Client: The target is a DUF86 domain-containing protein from a Chloroflexota bacterium: MTRKRVYTDYLQDIAHYAEKAEQFVAGLDFEHFAANEEKTLAVTHALQIIGEAASHLPASLKQRYPDVSWVDIVGMRNLIVHGYYLVDLEVVWKTVQIDLPPLREVVAKMQRDLEQSDTDA

The starting nanobody is: QVQLQESGGGLVQPGGSLRLSCAASGRTFEYFSMGWFRQAPGKGREFVASISYDGSITDYTDSVKGRFTISRDNAKNTMYLQMNNLKPEDTATYYCARRILFLYGRTEERYSHWGQGTQVTVSS

Predicted structure:
């Protein structure tokens, strides 16, 4: 049985590394991102961590937030782990630009729902 | 690079059935969720169905629920669309595509590596 405290750490990891990935690409366009191996490795690693954390969240919690494709987040981690040479940097870039901001909003809502919506918590 | 090839289209009478196949090249198929879209003449491409990379989650547009079944066989790198009780309104070119973004959406921007399409015509 998964307790709320156990998966709170996973939510924090998702939020933290989504923010990190966005910071790593801040001020870049795709061309400069793709040419910088330090940045591409860091962002890809952040996405892997996000996927690992998502895989530990209970299904009952994920079902309450169905606008997120939790299965695809885990699938991205599996691709990175098992087929890193097949990682398409345009997909990585689009994930950071398009998916991470709304994912952060959903995760923030999940965290507030667990904390009873106290704005100081 | 992944290439997708649809097959199984054809001419069928109303009430009939067809099974579409989408074969993928390479060894990355098992990592990607997939979808079927269709495009009738003079209209935009519309979402039909999707299936998660492991087959655990499926989604269907309302007009095909209960009549169409999406499935996949990762060992064969193939996705399928079983279409039963076909109606004239199902007439379209059907395309398969790979999902590329991990937030849920039924729009074309969530998909890439489109196949060439296969024609389904439902006519008496």
């Amino acid at each position: 049985m998964t307790r709320k405290r156990v998966y709170t750490d996973y939510l924090q990891d998702i939020a933290h590394y989504a923010e990190k990935a966005e910071q790593f690409v801040a001020g870049l366009d795709f061309e400069h991102f793709a040419a910088n191996e330090e940045k591409t490795l860091a962002v890809t690693h952040a996405l892997q961590i996000i996927g690992e954390a998502a895989s530990h969240l209970p299904a009952s919690l994920k079902q309450r937030y169905p606008d997120v494709s939790w299965v695809d987040i885990v699938g991205m981690r599996n691709l990175i782990v098992h087929g890193y040479y097949l990682v398409d940097l345009e997909v990585v870039w689009k994930t950071v630009q398009i998916d991470l901001p709304p994912l952060r909003e959903v995760v923030a809502k999940m965290q507030r729902d667990l904390e009873q919506s106290d704005t100081d918590a | 690079q992944v290439q997708l090839q649809e097959s199984g289209g054809g001419l069928v009478q109303p009430g009939g059935s067809l099974r579409l196949s989408c074969a993928a090249s390479g060894r990355t198929f098992e990592y990607f969720s997939m979808g079927w879209f269709r495009q009738a003449p003079g209209k935009g491409r519309e979402f039909v169905a999707s299936i998660s990379y492991d087959g655990s989650i499926t989604d269907y547009t309302d007009s095909v629920k209960g009549r169409f079944t999406i499935s996949r066989d990762n060992a064969k790198n193939t996705m399928y669309l079983q279409m039963n009780n076909l109606k004239p309104e199902d007439t379209a070119t059907y395309y398969c595509a790979r999902r590329i973004l991990f937030l849920y959406g039924r729009t074309e921007e969530r998909y890439s590596h489109w196949g060439q399409g296969t024609q389904v015509t439902v006519s008496s």

Where does it sit?

Consultant: On a mostly helical surface. Numbering each chain sequentially, CDR1 lies against target N78, L79, H82 and L86, and CDR2 against target V71. CDR3 pairs with the backbone of target D67 and S69, sets F102 among the helices, and forms salt bridges with target D72 and D99. All structures and binding effects here are computed, not measured.

Client: What does D54S do to the nanobody?

Consultant: Predicted binding is much weaker than for the reference, meaning the best design so far, here the starting one. Binder D54 only grazes target V71, and the variant cannot be placed reliably, so contacts don't explain the loss.

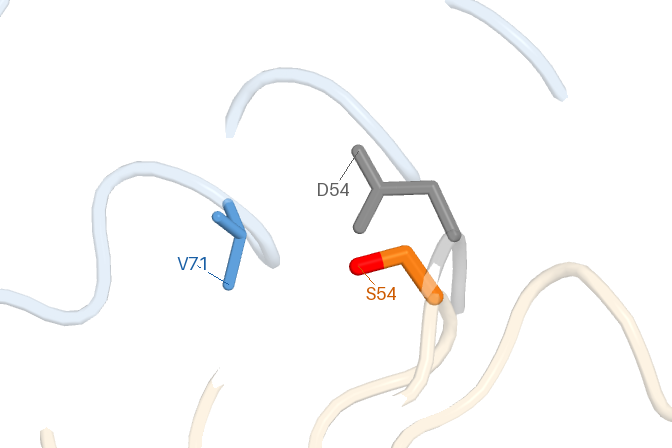
D54S beside target V71, with the old side chain gray, the new one orange and the target blue. Dashes in these pictures mark polar contacts in a single prediction; the text follows the consensus of the predictions, so the two can differ.

Client: And S52I with S56V?

Consultant: The pair is predicted to be strongly deleterious. Binder S52 rests against target V71, which S56 just brushes. The variant has no dependable pose. Larger side chains may crowd this spot, but neither mutation can be singled out.

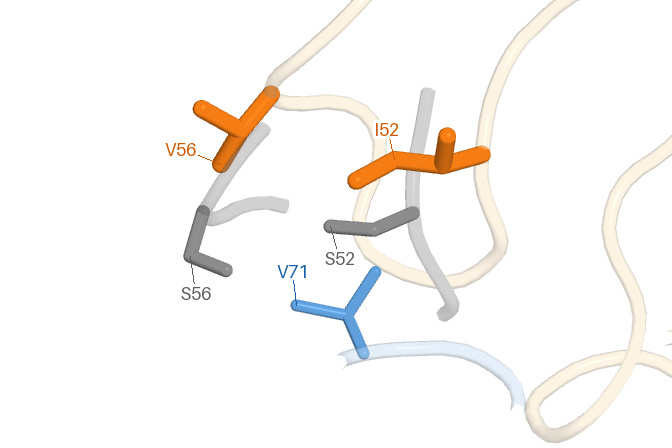
S52I and S56V beside target V71.

Client: What about S52Y with Y104D?

Consultant: This variant is less likely to bind, by the model, and its placement is uncertain. Tyrosine might crowd target V71. Binder Y104 hydrogen-bonds to target D67 backbone to backbone, so an aspartate there could also bring like charges together.

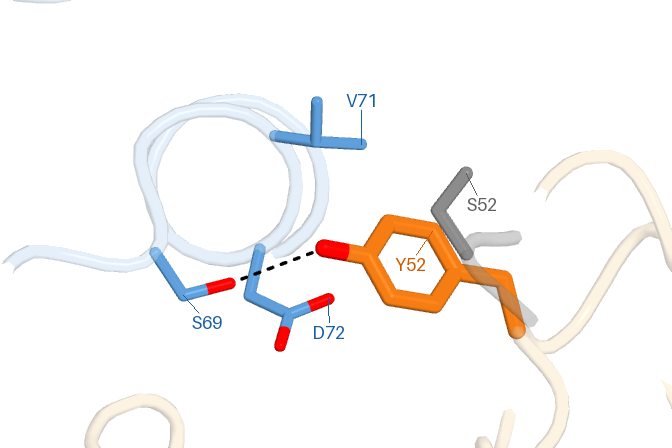
S52Y with target S69, V71 and D72.

Client: How does L103Q fare?

Consultant: It is predicted to be neutral, and the reference stays. The leucine touches target V68, D99 and P102, with a backbone hydrogen bond to D99. Glutamine keeps only P102, suggesting that leucine's other contacts add little.

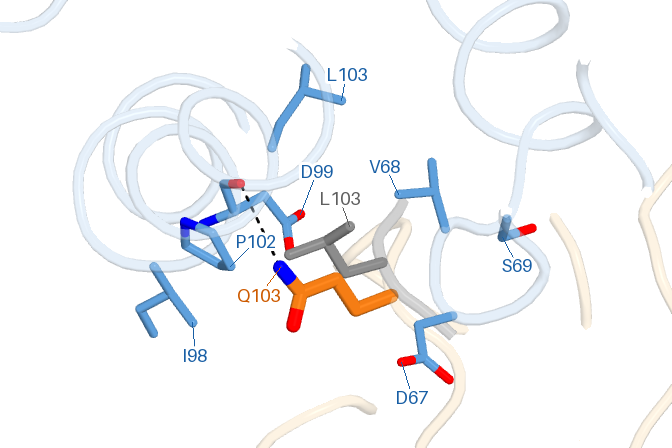
Binder L103Q with target V68, D99 and P102.

Client: And Y31M?

Consultant: It is predicted to be tolerated, without gain, so it isn't kept. Methionine retains target L79 but gives up N78 and H82, while binder Y104 settles against target D67. The aromatic ring at binder position 31 seems dispensable.

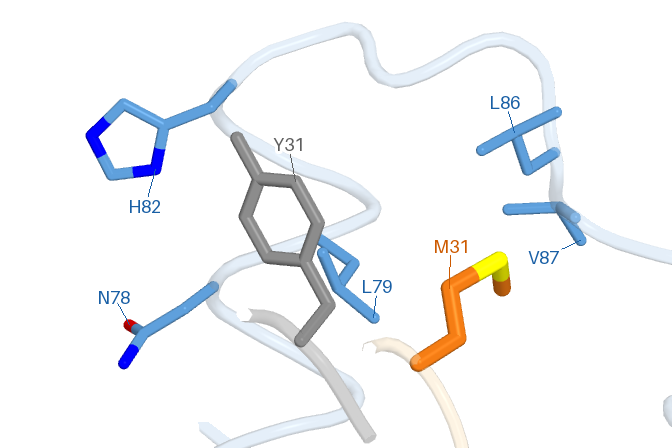
Y31M with target N78, L79 and H82.

Client: What happens with L101V?

Consultant: Predicted binding is weaker. Valine still meets target I98 and D99 but no longer K94, and binder S52 loses target V71. The shorter side chain probably lacks the reach to cover this stretch of helix.

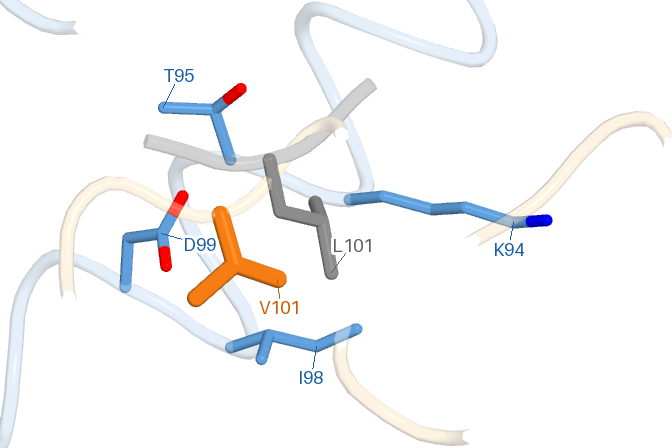
L101V with target K94, T95, I98 and D99.

Client: And L103I?

Consultant: It is predicted to be beneficial and joins the reference. Isoleucine preserves leucine's contacts and adds the target's own L103, while binder Y104 gains packing against target D67. Branching nearer the backbone apparently suits this largely nonpolar patch.

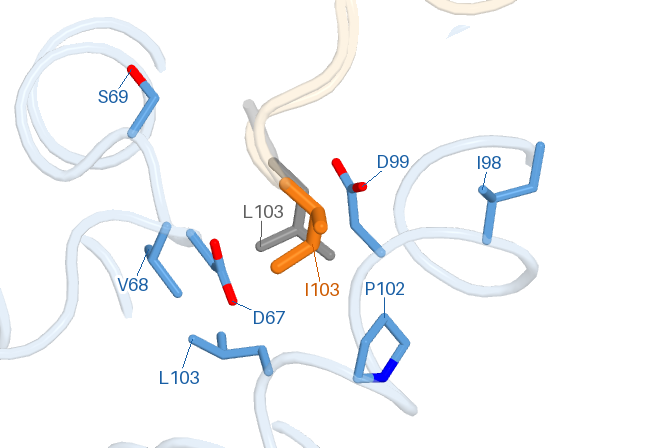
Binder L103I with target V68, D99, P102 and L103.

Client: What does I103Y do from there?

Consultant: It is predicted to destabilize the complex greatly. Tyrosine picks up target D67 but loses packing against target D99 and L103, although the backbone hydrogen bond survives. The ring may be too bulky to sit where isoleucine does.

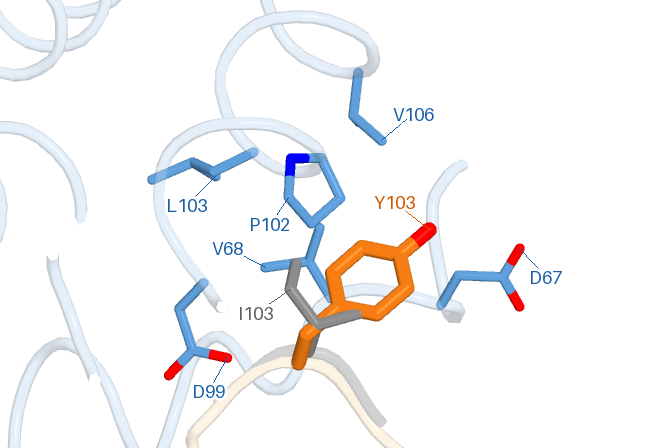
I103Y with target D67, V68, D99, P102 and L103.

Client: How about R99N?

Consultant: The variant is less likely to bind, by the model. The salt bridge to target D72 disappears, and asparagine finds no lasting partner. Binder I100, L101 and Y104 also lose some packing. Binder F32 gains target V91, and binder R98 pairs with target D88, evidently without compensating.

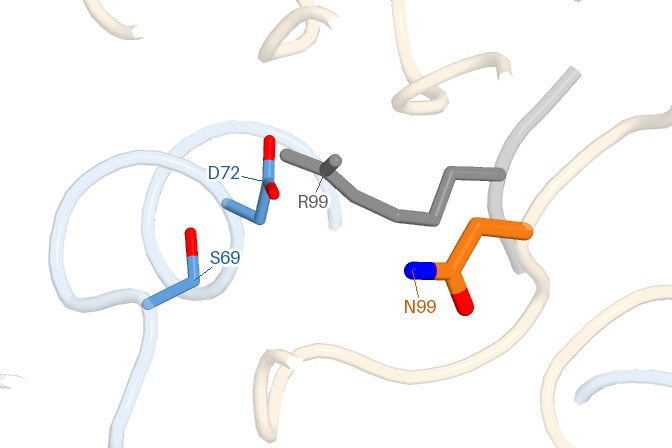
R99N with target S69 and D72.

Client: And R99K?

Consultant: Predicted binding is stronger, so the reference now carries R99K and L103I. Lysine keeps the salt bridge and also lies against target D72. Taken with the asparagine result, this suggests that positive charge matters here and that lysine fits better than arginine.

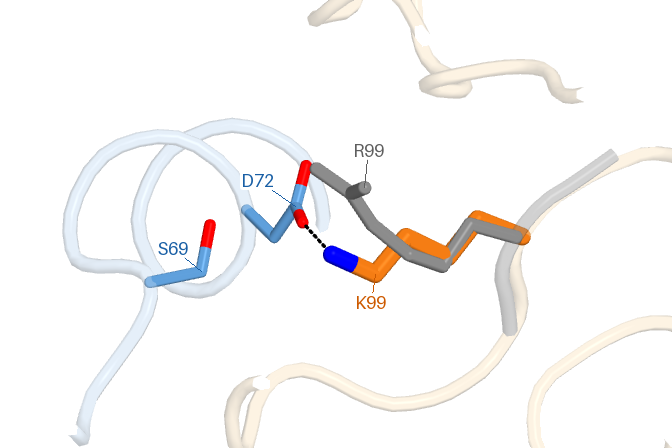
R99K with target S69 and D72.

Client: What about F102M with S112Y?

Consultant: Together they are predicted to be severely damaging. Methionine keeps the backbone hydrogen bonds to target S69 and D99 but loses phenylalanine's contacts with target D72 and L103. Binder S112 has no steady partner, whereas tyrosine reaches target V91 and hydrogen-bonds to E90. Those additions don't rescue the pair.

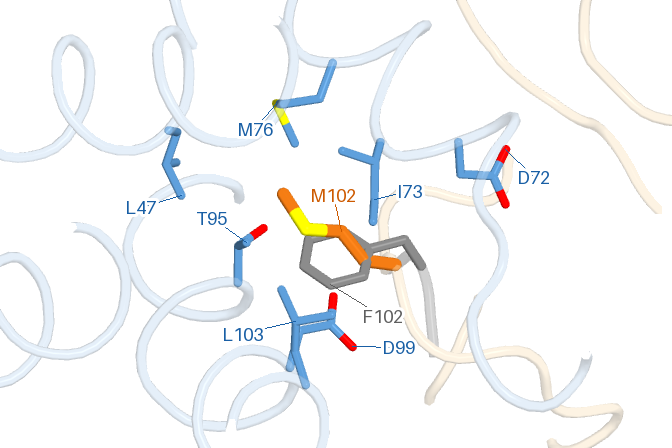
F102M with target D72, I73, M76, T95, D99 and L103.

Client: And Y31E with F102W?

Consultant: Predicted binding is far weaker. Glutamate holds target N78 but loses L79 and H82. Tryptophan keeps phenylalanine's contacts and adds target I50 and L100. The larger ring may strain the pocket, or the charge may suit L79 poorly; this variant can't separate those explanations.

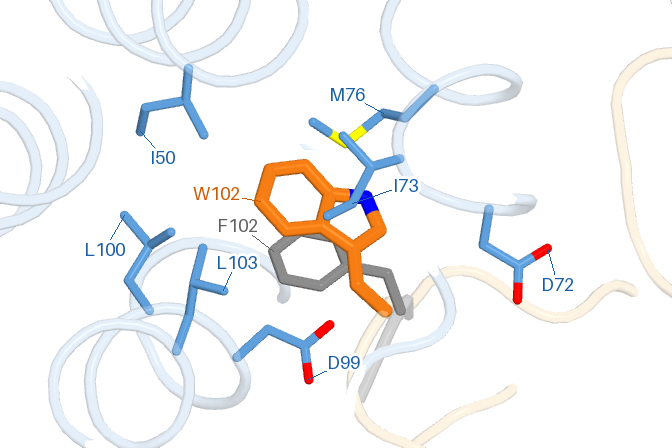
F102W with target I50, I73, M76, L100 and L103.

Client: What do T28E and Y104K do together?

Consultant: They are predicted to stabilize the complex, and both enter the reference. Glutamate keeps threonine's contact with target L86 but drops L79. Lysine retains the packing and backbone pairing with target D67, adds contacts with P66 and S69, and hydrogen-bonds to the P66 backbone. A flexible, positive side chain plausibly suits this acidic loop, though neither mutation is seen alone.

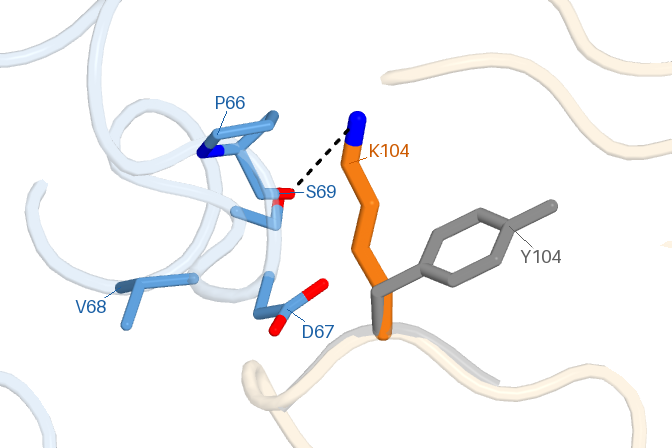
Y104K with target P66, D67, V68 and S69.

Client: How about I103F with S112Y?

Consultant: This variant is much less likely to bind, by the model. Phenylalanine gains target D67 and V106 but loses both packing and the backbone hydrogen bond to D99. The new tyrosine touches target V91, while binder I57 and L101 lose target V71 and T95, respectively. The result echoes I103Y, hinting that rings fit poorly there, but S112Y may contribute.

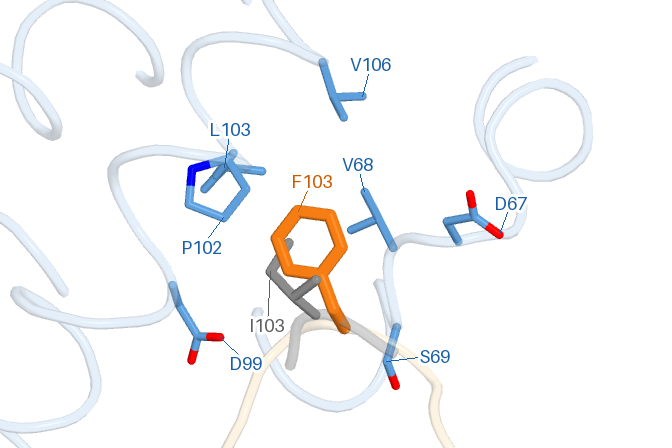
I103F with target D67, V68, D99, P102, L103 and V106.

Client: And F102M by itself?

Consultant: It is predicted to be strongly deleterious even without S112Y. The backbone hydrogen bonds persist, but methionine misses target M76 and L103. Binder L101 also loses target T95, and binder I103 loses target L103. The rigid ring probably both fills the pocket and braces its neighbors.

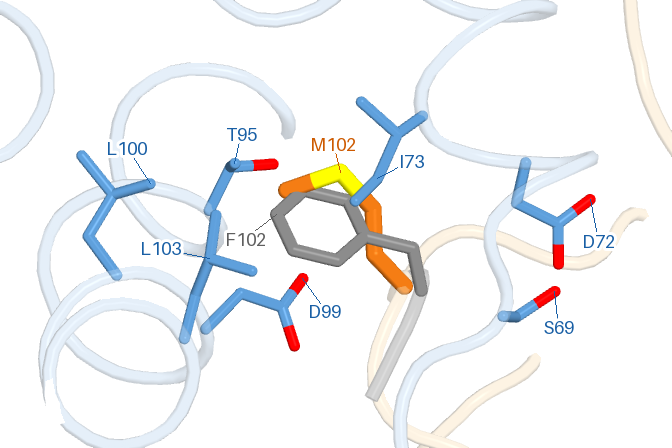
F102M with target S69, D72, I73, T95, D99 and L103.

Client: What does I100L do?

Consultant: Predicted binding is much weaker. Either side chain touches target V91, and the only contact lost is between binder L101 and target T95. Isoleucine may help shape the loop, but the contacts hardly explain so large a drop.

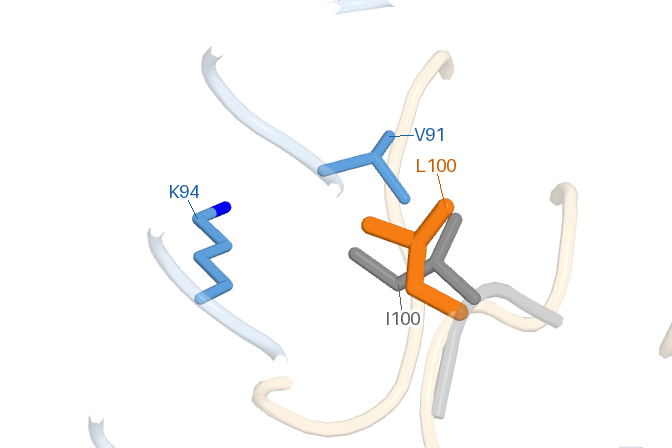
I100L with target V91 and K94.

Client: And L101F?

Consultant: It is predicted to be highly damaging. Phenylalanine keeps target K94, I98 and D99 but loses T95, and binder I103 loses its backbone hydrogen bond to target D99. Where valine seems too short, a ring seems bulky enough to displace the loop.

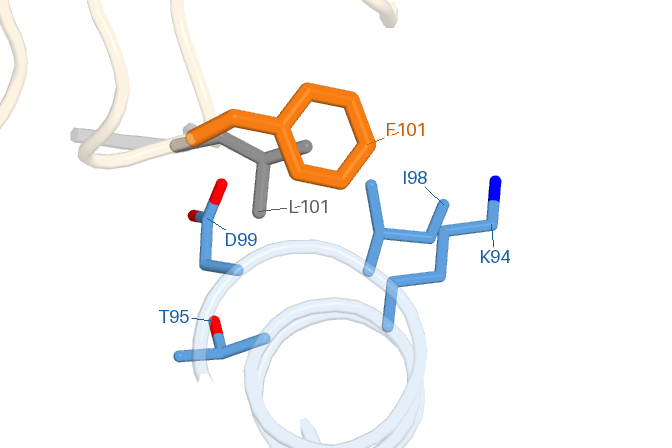
L101F with target K94, T95, I98 and D99.

Client: Which design comes out best overall?

Consultant: The one carrying T28E, R99K, L103I and Y104K. Its predicted binding is far stronger than the starting nanobody's, and its interface is modelled with confidence. Its sequence is: QVQLQESGGGLVQPGGSLRLSCAASGREFEYFSMGWFRQAPGKGREFVASISYDGSITDYTDSVKGRFTISRDNAKNTMYLQMNNLKPEDTATYYCARKILFIKGRTEERYSHWGQGTQVTVSS

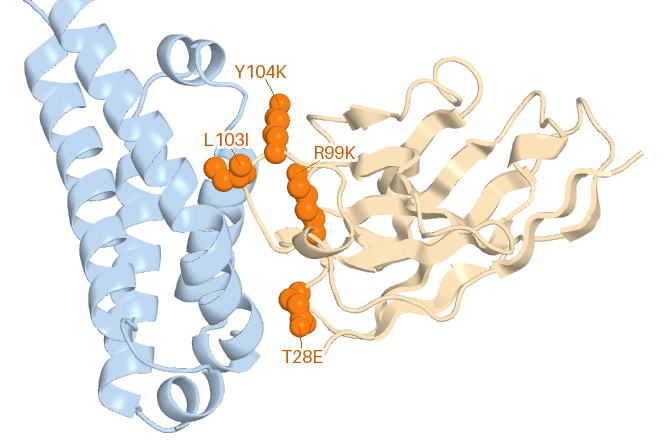
The whole final complex, target pale blue and binder pale orange, with the mutated side chains as orange spheres.

Client: So what does this target want from a binder?

Consultant: The predictions favor a closely fitted CDR3 with a hydrophobic center and positive flanks. On the binder, that means lysine at 99 for target D72, isoleucine at 100 against target V91, and leucine at 101 along the helix bearing target K94 and I98. They favor phenylalanine at 102, in the pocket lined by target I73, M76 and L103, and isoleucine at 103, beside target V68 and P102. Lysine at 104, seen only alongside T28E, appears to suit the loop around target D67.

They also favor preserving CDR3's backbone hydrogen bonds and leaving binder S52, D54 and S56 alone near target V71, while binder position 31 accepts methionine. On the binder, they argue against losing the charge at 99, leucine at 100, valine at 101, methionine at 102, and aromatic rings at 101 or 103. Shape appears to matter more here than simply adding contacts.